# Shaping a nanobody against a cyclophilin-like domain

A tyrosine, set just after a proline in a surface loop, was the landmark of this site on a cyclophilin-like domain-containing protein from Lactobacillaceae. The starting nanobody met its ring with both CDR1 and CDR3. All structures and binding outcomes described here were predicted, and none was measured.

Target sequence: MKKISIEVQGKLYLAELEESKVSNEIQEQLPLNLKLNRSGSNEYYNSLPKSIKATANGTSHVQPGYIYYFAGSNAFSLNFADLNISPYSVIEIGRIVDSSLIEVLINGPETIDIKITLL

Starting nanobody: QVQLVETGGGLVQAGGSLRLSCAASGNTFSKLFMGWYRQAPGKQRELVAAIGIGGETNYADSVQGRFTISRDNAKNAVYLQMNSLTPEDTAVYFCNAVEFGPGSYRPKYDYWGQGTQVTVSS

Residues were numbered sequentially along each chain, without an antibody numbering scheme. Binder F33, F100 and P107 lay against that tyrosine, target Y88, while binder L47 rested on target P87. Each mutant was built on, and compared with, the best design so far, termed the incumbent.

## 1. F100Y/G101H

The predicted result of F100Y/G101H was a severe setback. In CDR3, F100 had packed against target F70 and Y88, while G101 grazed target S73. The mutant yielded no reliable pose. A hydroxyl among aromatic rings or a bulky replacement for glycine could each have been responsible.

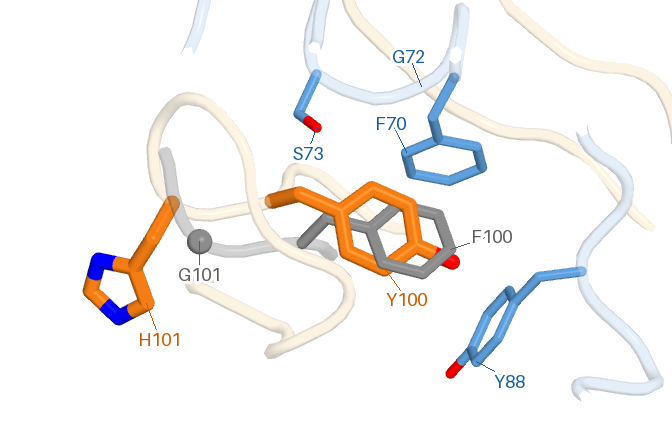
F100Y/G101H near target F70, G72, S73 and Y88, with old side chains gray, new ones orange and target residues blue. Each close-up shows one of several predicted models, with close polar atoms joined by dashes; a bond that most other predictions lack is treated as absent in the text.

## 2. A50S/S104I

In our computational screen, A50S/S104I was predicted to weaken binding. A50 in CDR2 had brushed target P87, and S104 in CDR3 had rested on target Y45, its backbone hydrogen-bonded to target S73. No dependable pose emerged. Adding polarity beside proline, or branched hydrophobic bulk at 104, may have been unfavorable.

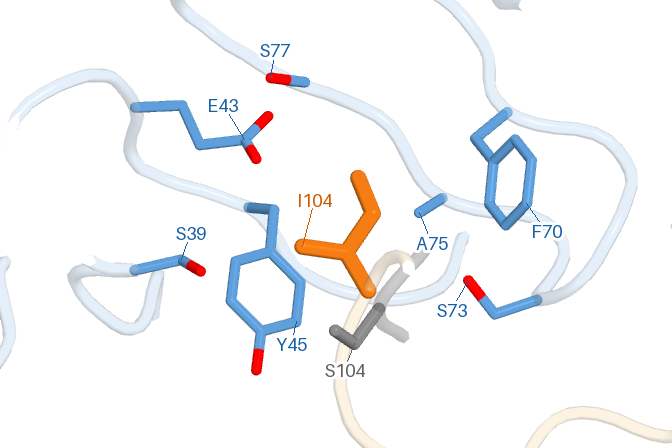
S104I with target E43, Y45, F70 and S73.

## 3. F33W/G54H/P102G

Computationally, F33W/G54H/P102G bound more favorably than the incumbent and replaced it. In CDR1, tryptophan kept phenylalanine's contact with target Y88 but exchanged P87 for F70, plausibly because its larger ring could bridge the aromatics. H54 in CDR2 packed against target T55, which glycine had only skimmed. Position 102 in CDR3 remained marginal to target Y45. No single substitution could be credited.

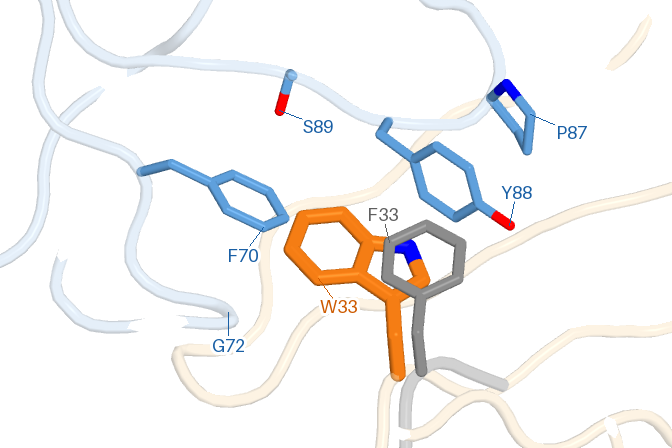
F33W with target F70, G72, P87 and Y88.

## 4. S104N

S104N amounted to a neutral change in predicted binding and was not retained. The longer amide hydrogen-bonded to target E43 and packed against E43, Y45 and F70. However, the backbone bond to target S73 disappeared, as did bonds from binder Y105 and R106 to target N42 and S39. Although Y105 gained a bond to target E43, gains and losses apparently cancelled.

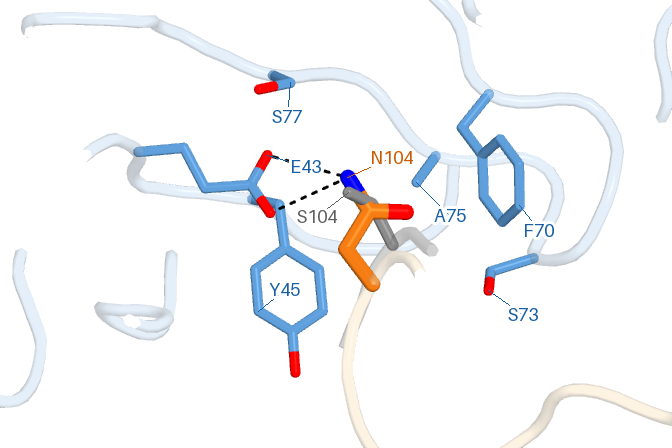
S104N with target E43, Y45, F70 and S73.

## 5. V98I/Y105S/R106G

The screen predicted far weaker binding for V98I/Y105S/R106G, all in CDR3. Y105 had lain against target E43, F70, I85 and V90 and bonded to N42. R106 had bonded to target S39, and V98 had grazed target Y88. Losing the tyrosine ring was a plausible cause, but the mutant could not be placed with confidence.

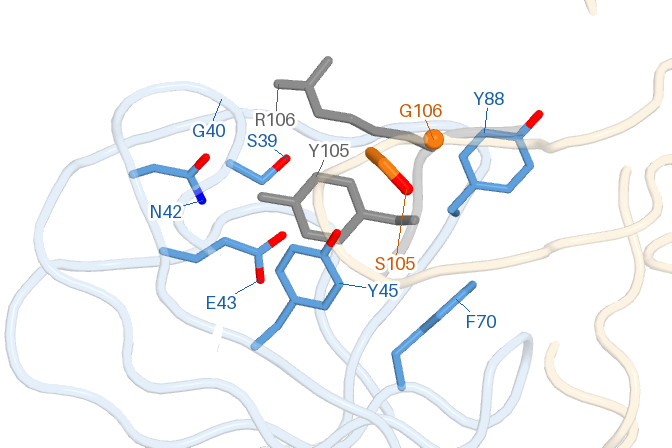
Y105S/R106G laid onto the earlier design's pose, near target S39, N42, E43 and F70.

## 6. N58G/F100G

In the models, N58G/F100G compared very poorly with the incumbent and gave no trustworthy pose. N58 in CDR2 had bonded to target S60 and leaned on P87, while F100 had covered target F70, G72 and Y88. Glycine offered neither amide nor ring, so both patches probably lost support.

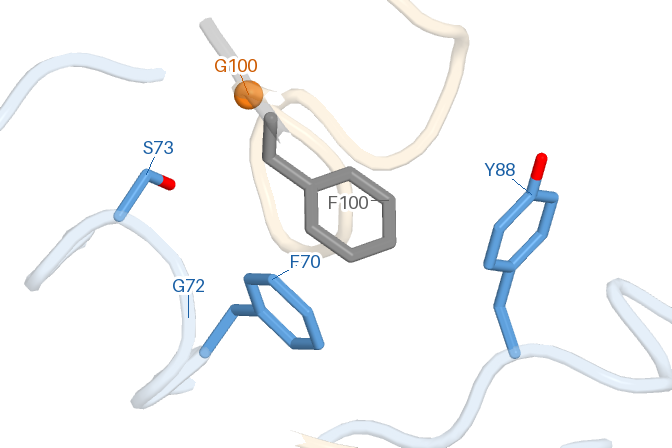
F100G with target F70, G72, S73 and Y88.

## 7. W33Y/H54Y

The predicted result of W33Y/H54Y was a setback. W33 had spanned target F70 and Y88, and H54 had rested on target T55. Tyrosine was smaller than the former and longer than the latter, so either fit might have suffered. The pose was too uncertain to say which.

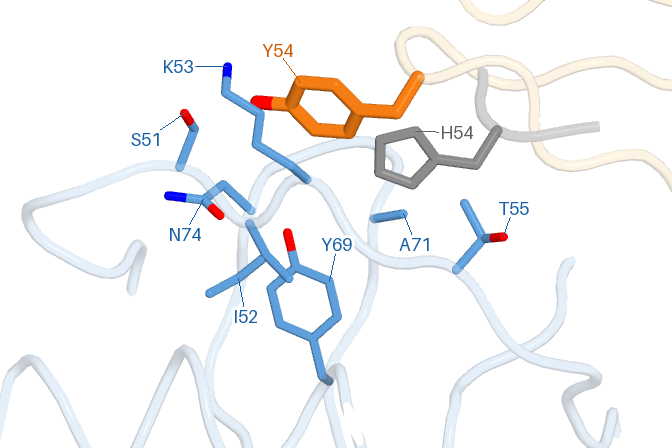
H54Y with target I52, K53, T55 and A71.

## 8. F100S/Y105V

In our screen, F100S/Y105V was predicted to weaken binding greatly. Both original rings had packed against target F70, with F100 also reaching Y88 and Y105 reaching I85 and V90. No reliable pose remained, presumably because short side chains could not cover this hydrophobic surface.

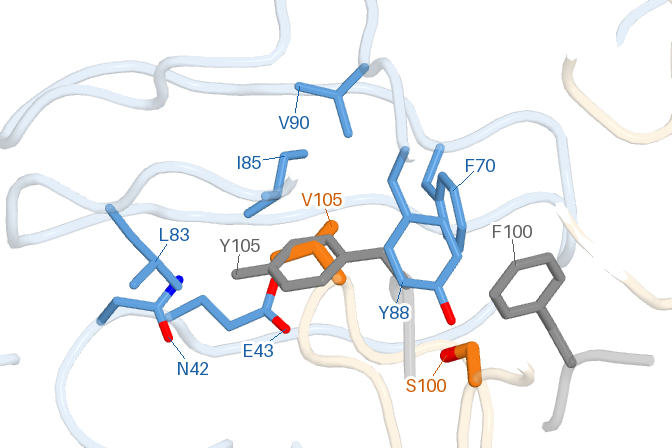
F100S/Y105V with target F70, I85, Y88 and V90.

## 9. G55L/S104N

Computationally, G55L/S104N bound far more favorably and became the incumbent. G55 in CDR2 had made no steady contact, whereas leucine packed against target T55, and neighboring binder H54 gained a hydrogen bond to the backbone of target I52. N104 gave up serine's bond to target S73 and only skimmed S39, E43 and Y45. Since S104N alone had been neutral, leucine probably drove the gain, perhaps by also steadying the loop.

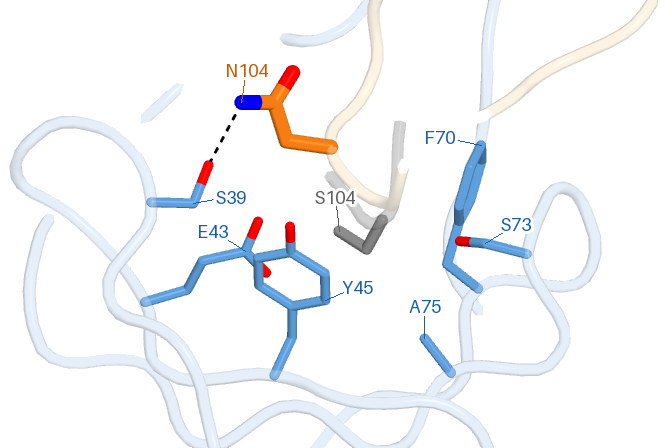
S104N with target S39, E43, Y45 and S73.

## 10. G103H

G103H brought a predicted improvement and was carried forward. This CDR3 glycine had formed a backbone hydrogen bond with target S73, while histidine merely brushed S73 and Y45. Binder V98 settled against target Y88, but the contacts did not clearly explain the gain.

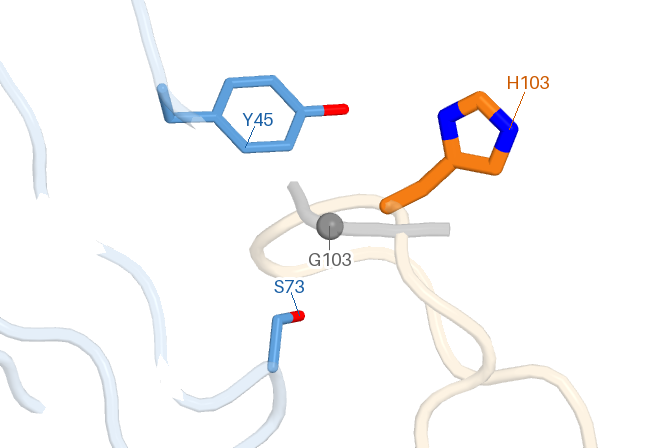
G103H with target Y45 and S73.

## 11. H54G

Our screen predicted that H54G would sharply weaken binding. Histidine had packed against target I52, K53 and A71, hydrogen-bonded to the backbone of I52 and A54, and paired backbone to backbone with A56. Glycine kept only glancing contacts with target T55, A56 and A71. The imidazole, able both to pack and to hydrogen-bond, evidently anchored CDR2.

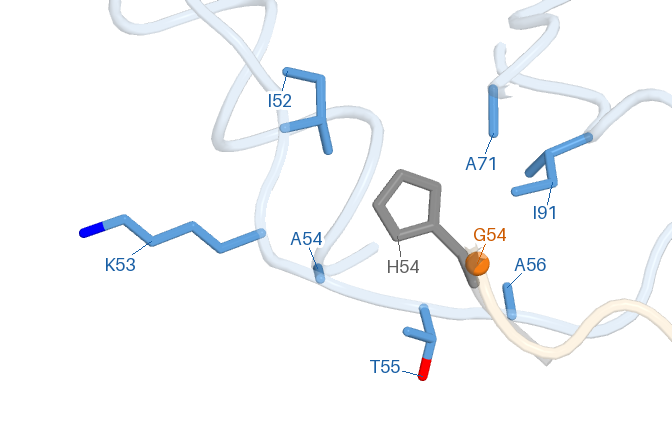
H54G with target I52, K53, A54, A56 and A71.

## 12. W33H/H54Y

In the models, W33H/H54Y bound much less favorably than the incumbent and lacked a credible pose. W33 had covered target F70, G72, Y88 and S89, probably too broad a surface for a small polar ring. Tyrosine at 54 may also have disturbed histidine's bonds to the target backbone.

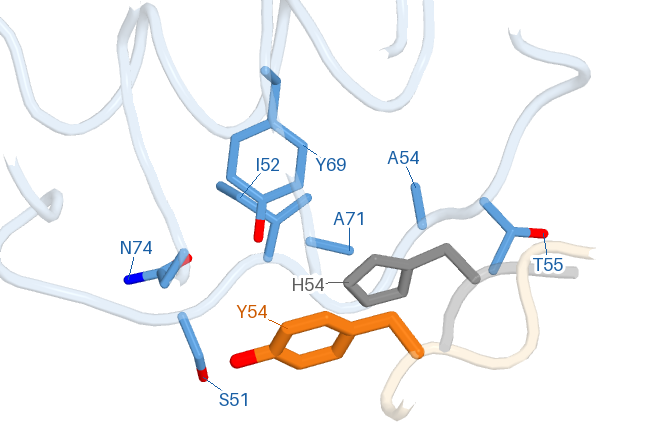
H54Y with target I52, A54, T55 and A71.

## 13. F100M/Y105I

The predicted result of F100M/Y105I was a severe setback. Both replacements were hydrophobic, yet no dependable pose was found. The original rings had flanked target F70, so flat aromatic shape, beyond hydrophobicity alone, seemed important at one or both positions.

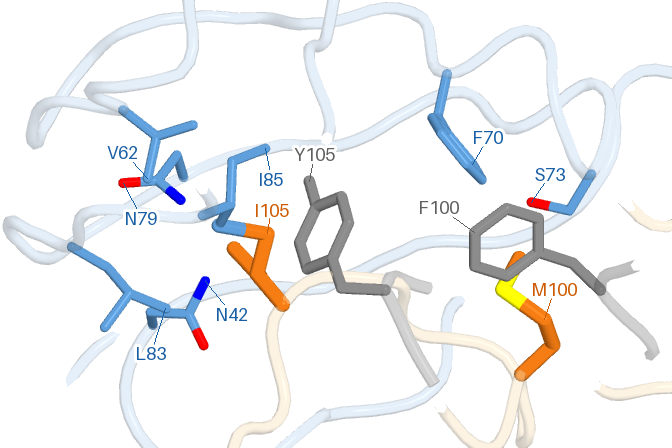
F100M/Y105I with target F70, L83 and I85.

## 14. A50V/I53T

In our screen, A50V/I53T was predicted to strengthen binding, and it became the incumbent. Valine preserved alanine's packing on target P87 with more nonpolar surface. Threonine, also in CDR2, withdrew from target A71, against which binder W33 now packed. Binder H54 lost its packing on target K53 and its bond to A54. A snugger overall fit was possible, but neither substitution was tested alone.

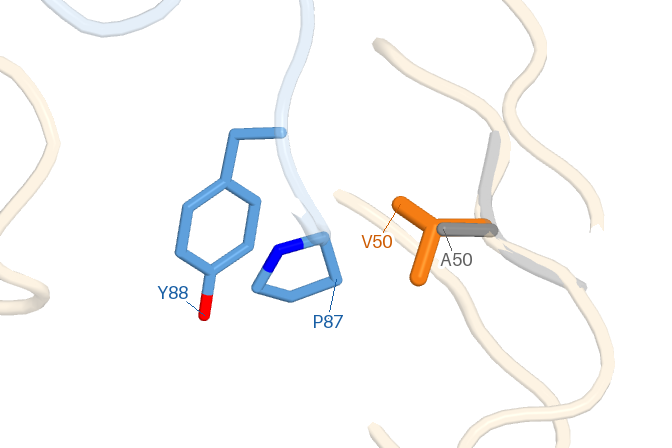
A50V with target P87 and Y88.

## 15. T53F/T57S

Computationally, T53F/T57S bound far less favorably than the incumbent. T57 in CDR2 had hydrogen-bonded to target N57 through backbone and side chain, whereas serine held no steady contact despite its hydroxyl. F53 grazed target I52 instead of A71, and binder W33 lost target A71 and G72. Added bulk at 53 or the missing methyl at 57 may have shifted the loop.

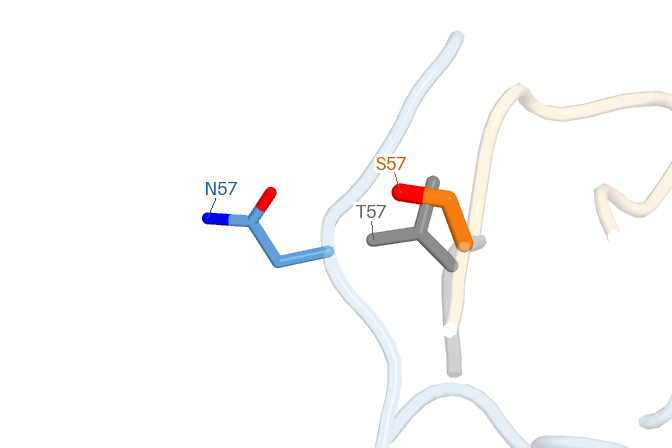
T57S with target N57.

## 16. H54Y/N104S

H54Y/N104S produced a large predicted setback. Y54 kept the bond to target I52 but lost histidine's packing there and the backbone pairing with A56, while binder L55 left target T55. S104 still bonded to target E43 but lost asparagine's contacts with S73 and F70. Because serine and asparagine had earlier been comparable, H54Y was the likelier cause.

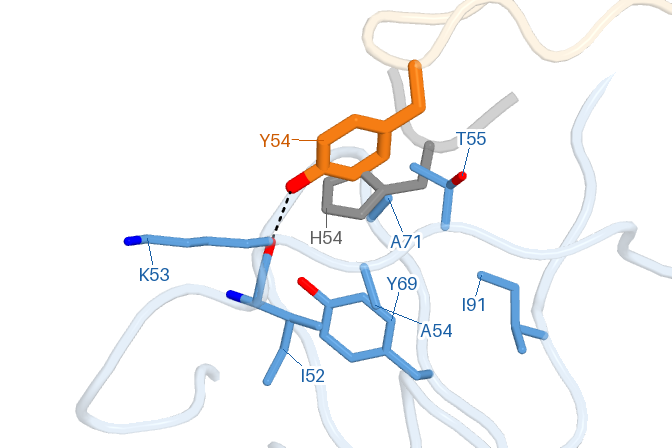
H54Y with target I52, A54, T55 and A71.

## 17. Y105W

Our screen predicted that Y105W would weaken binding. Tryptophan retained target F70 and I85 and reached L83, but lost V90 along with tyrosine's packing and hydrogen bond at E43. The position appeared to suit a ring of tyrosine's size and polarity better than a larger one.

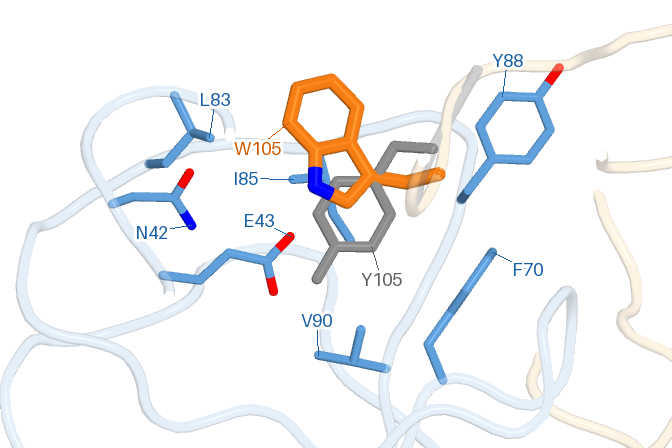
Y105W with target E43, F70, L83, I85 and V90.

## What the target favored

The best design was mutant 14, carrying F33W/A50V/I53T/G54H/G55L/P102G/G103H/S104N. It had a confidently modelled interface and was predicted to bind far better than the starting nanobody.

Final nanobody: QVQLVETGGGLVQAGGSLRLSCAASGNTFSKLWMGWYRQAPGKQRELVAVIGTHLETNYADSVQGRFTISRDNAKNAVYLQMNSLTPEDTAVYFCNAVEFGGHNYRPKYDYWGQGTQVTVSS

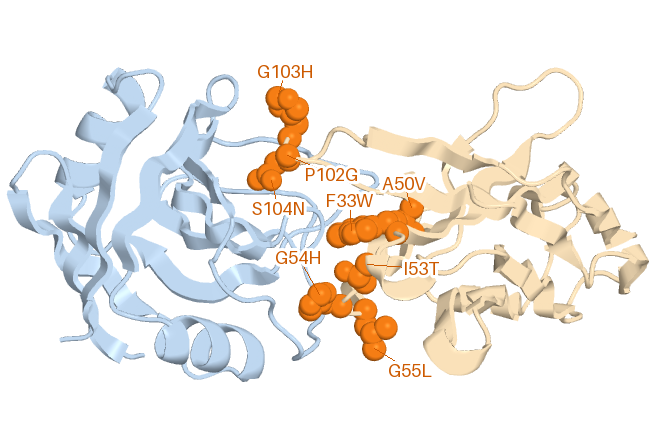
The final complex, with the target pale blue, the binder pale orange and side chains that differ from the start as orange spheres.

The predictions favored aromatic coverage of target F70 and Y88, supplied by binder W33 and F100, with Y105 joining the F70/I85/V90 patch to polar E43. In CDR2 they favored histidine at 54 against the target backbone from I52 to A56, leucine at 55 on target T55, and a small nonpolar residue at 50 on target P87. Binder T57 and N58 provided hydrogen bonds to target N57, S60 and S86. In CDR3, histidine was preferred to glycine at 103, while 104 accepted a compact polar side chain.

The predictions disfavored glycine at 54 and tryptophan at 105. With less certainty, since these substitutions came in combination, they also argued against tyrosine at 54, smaller rings at 33, nonaromatic residues at 100 or 105, and bulk at 53 paired with serine at 57.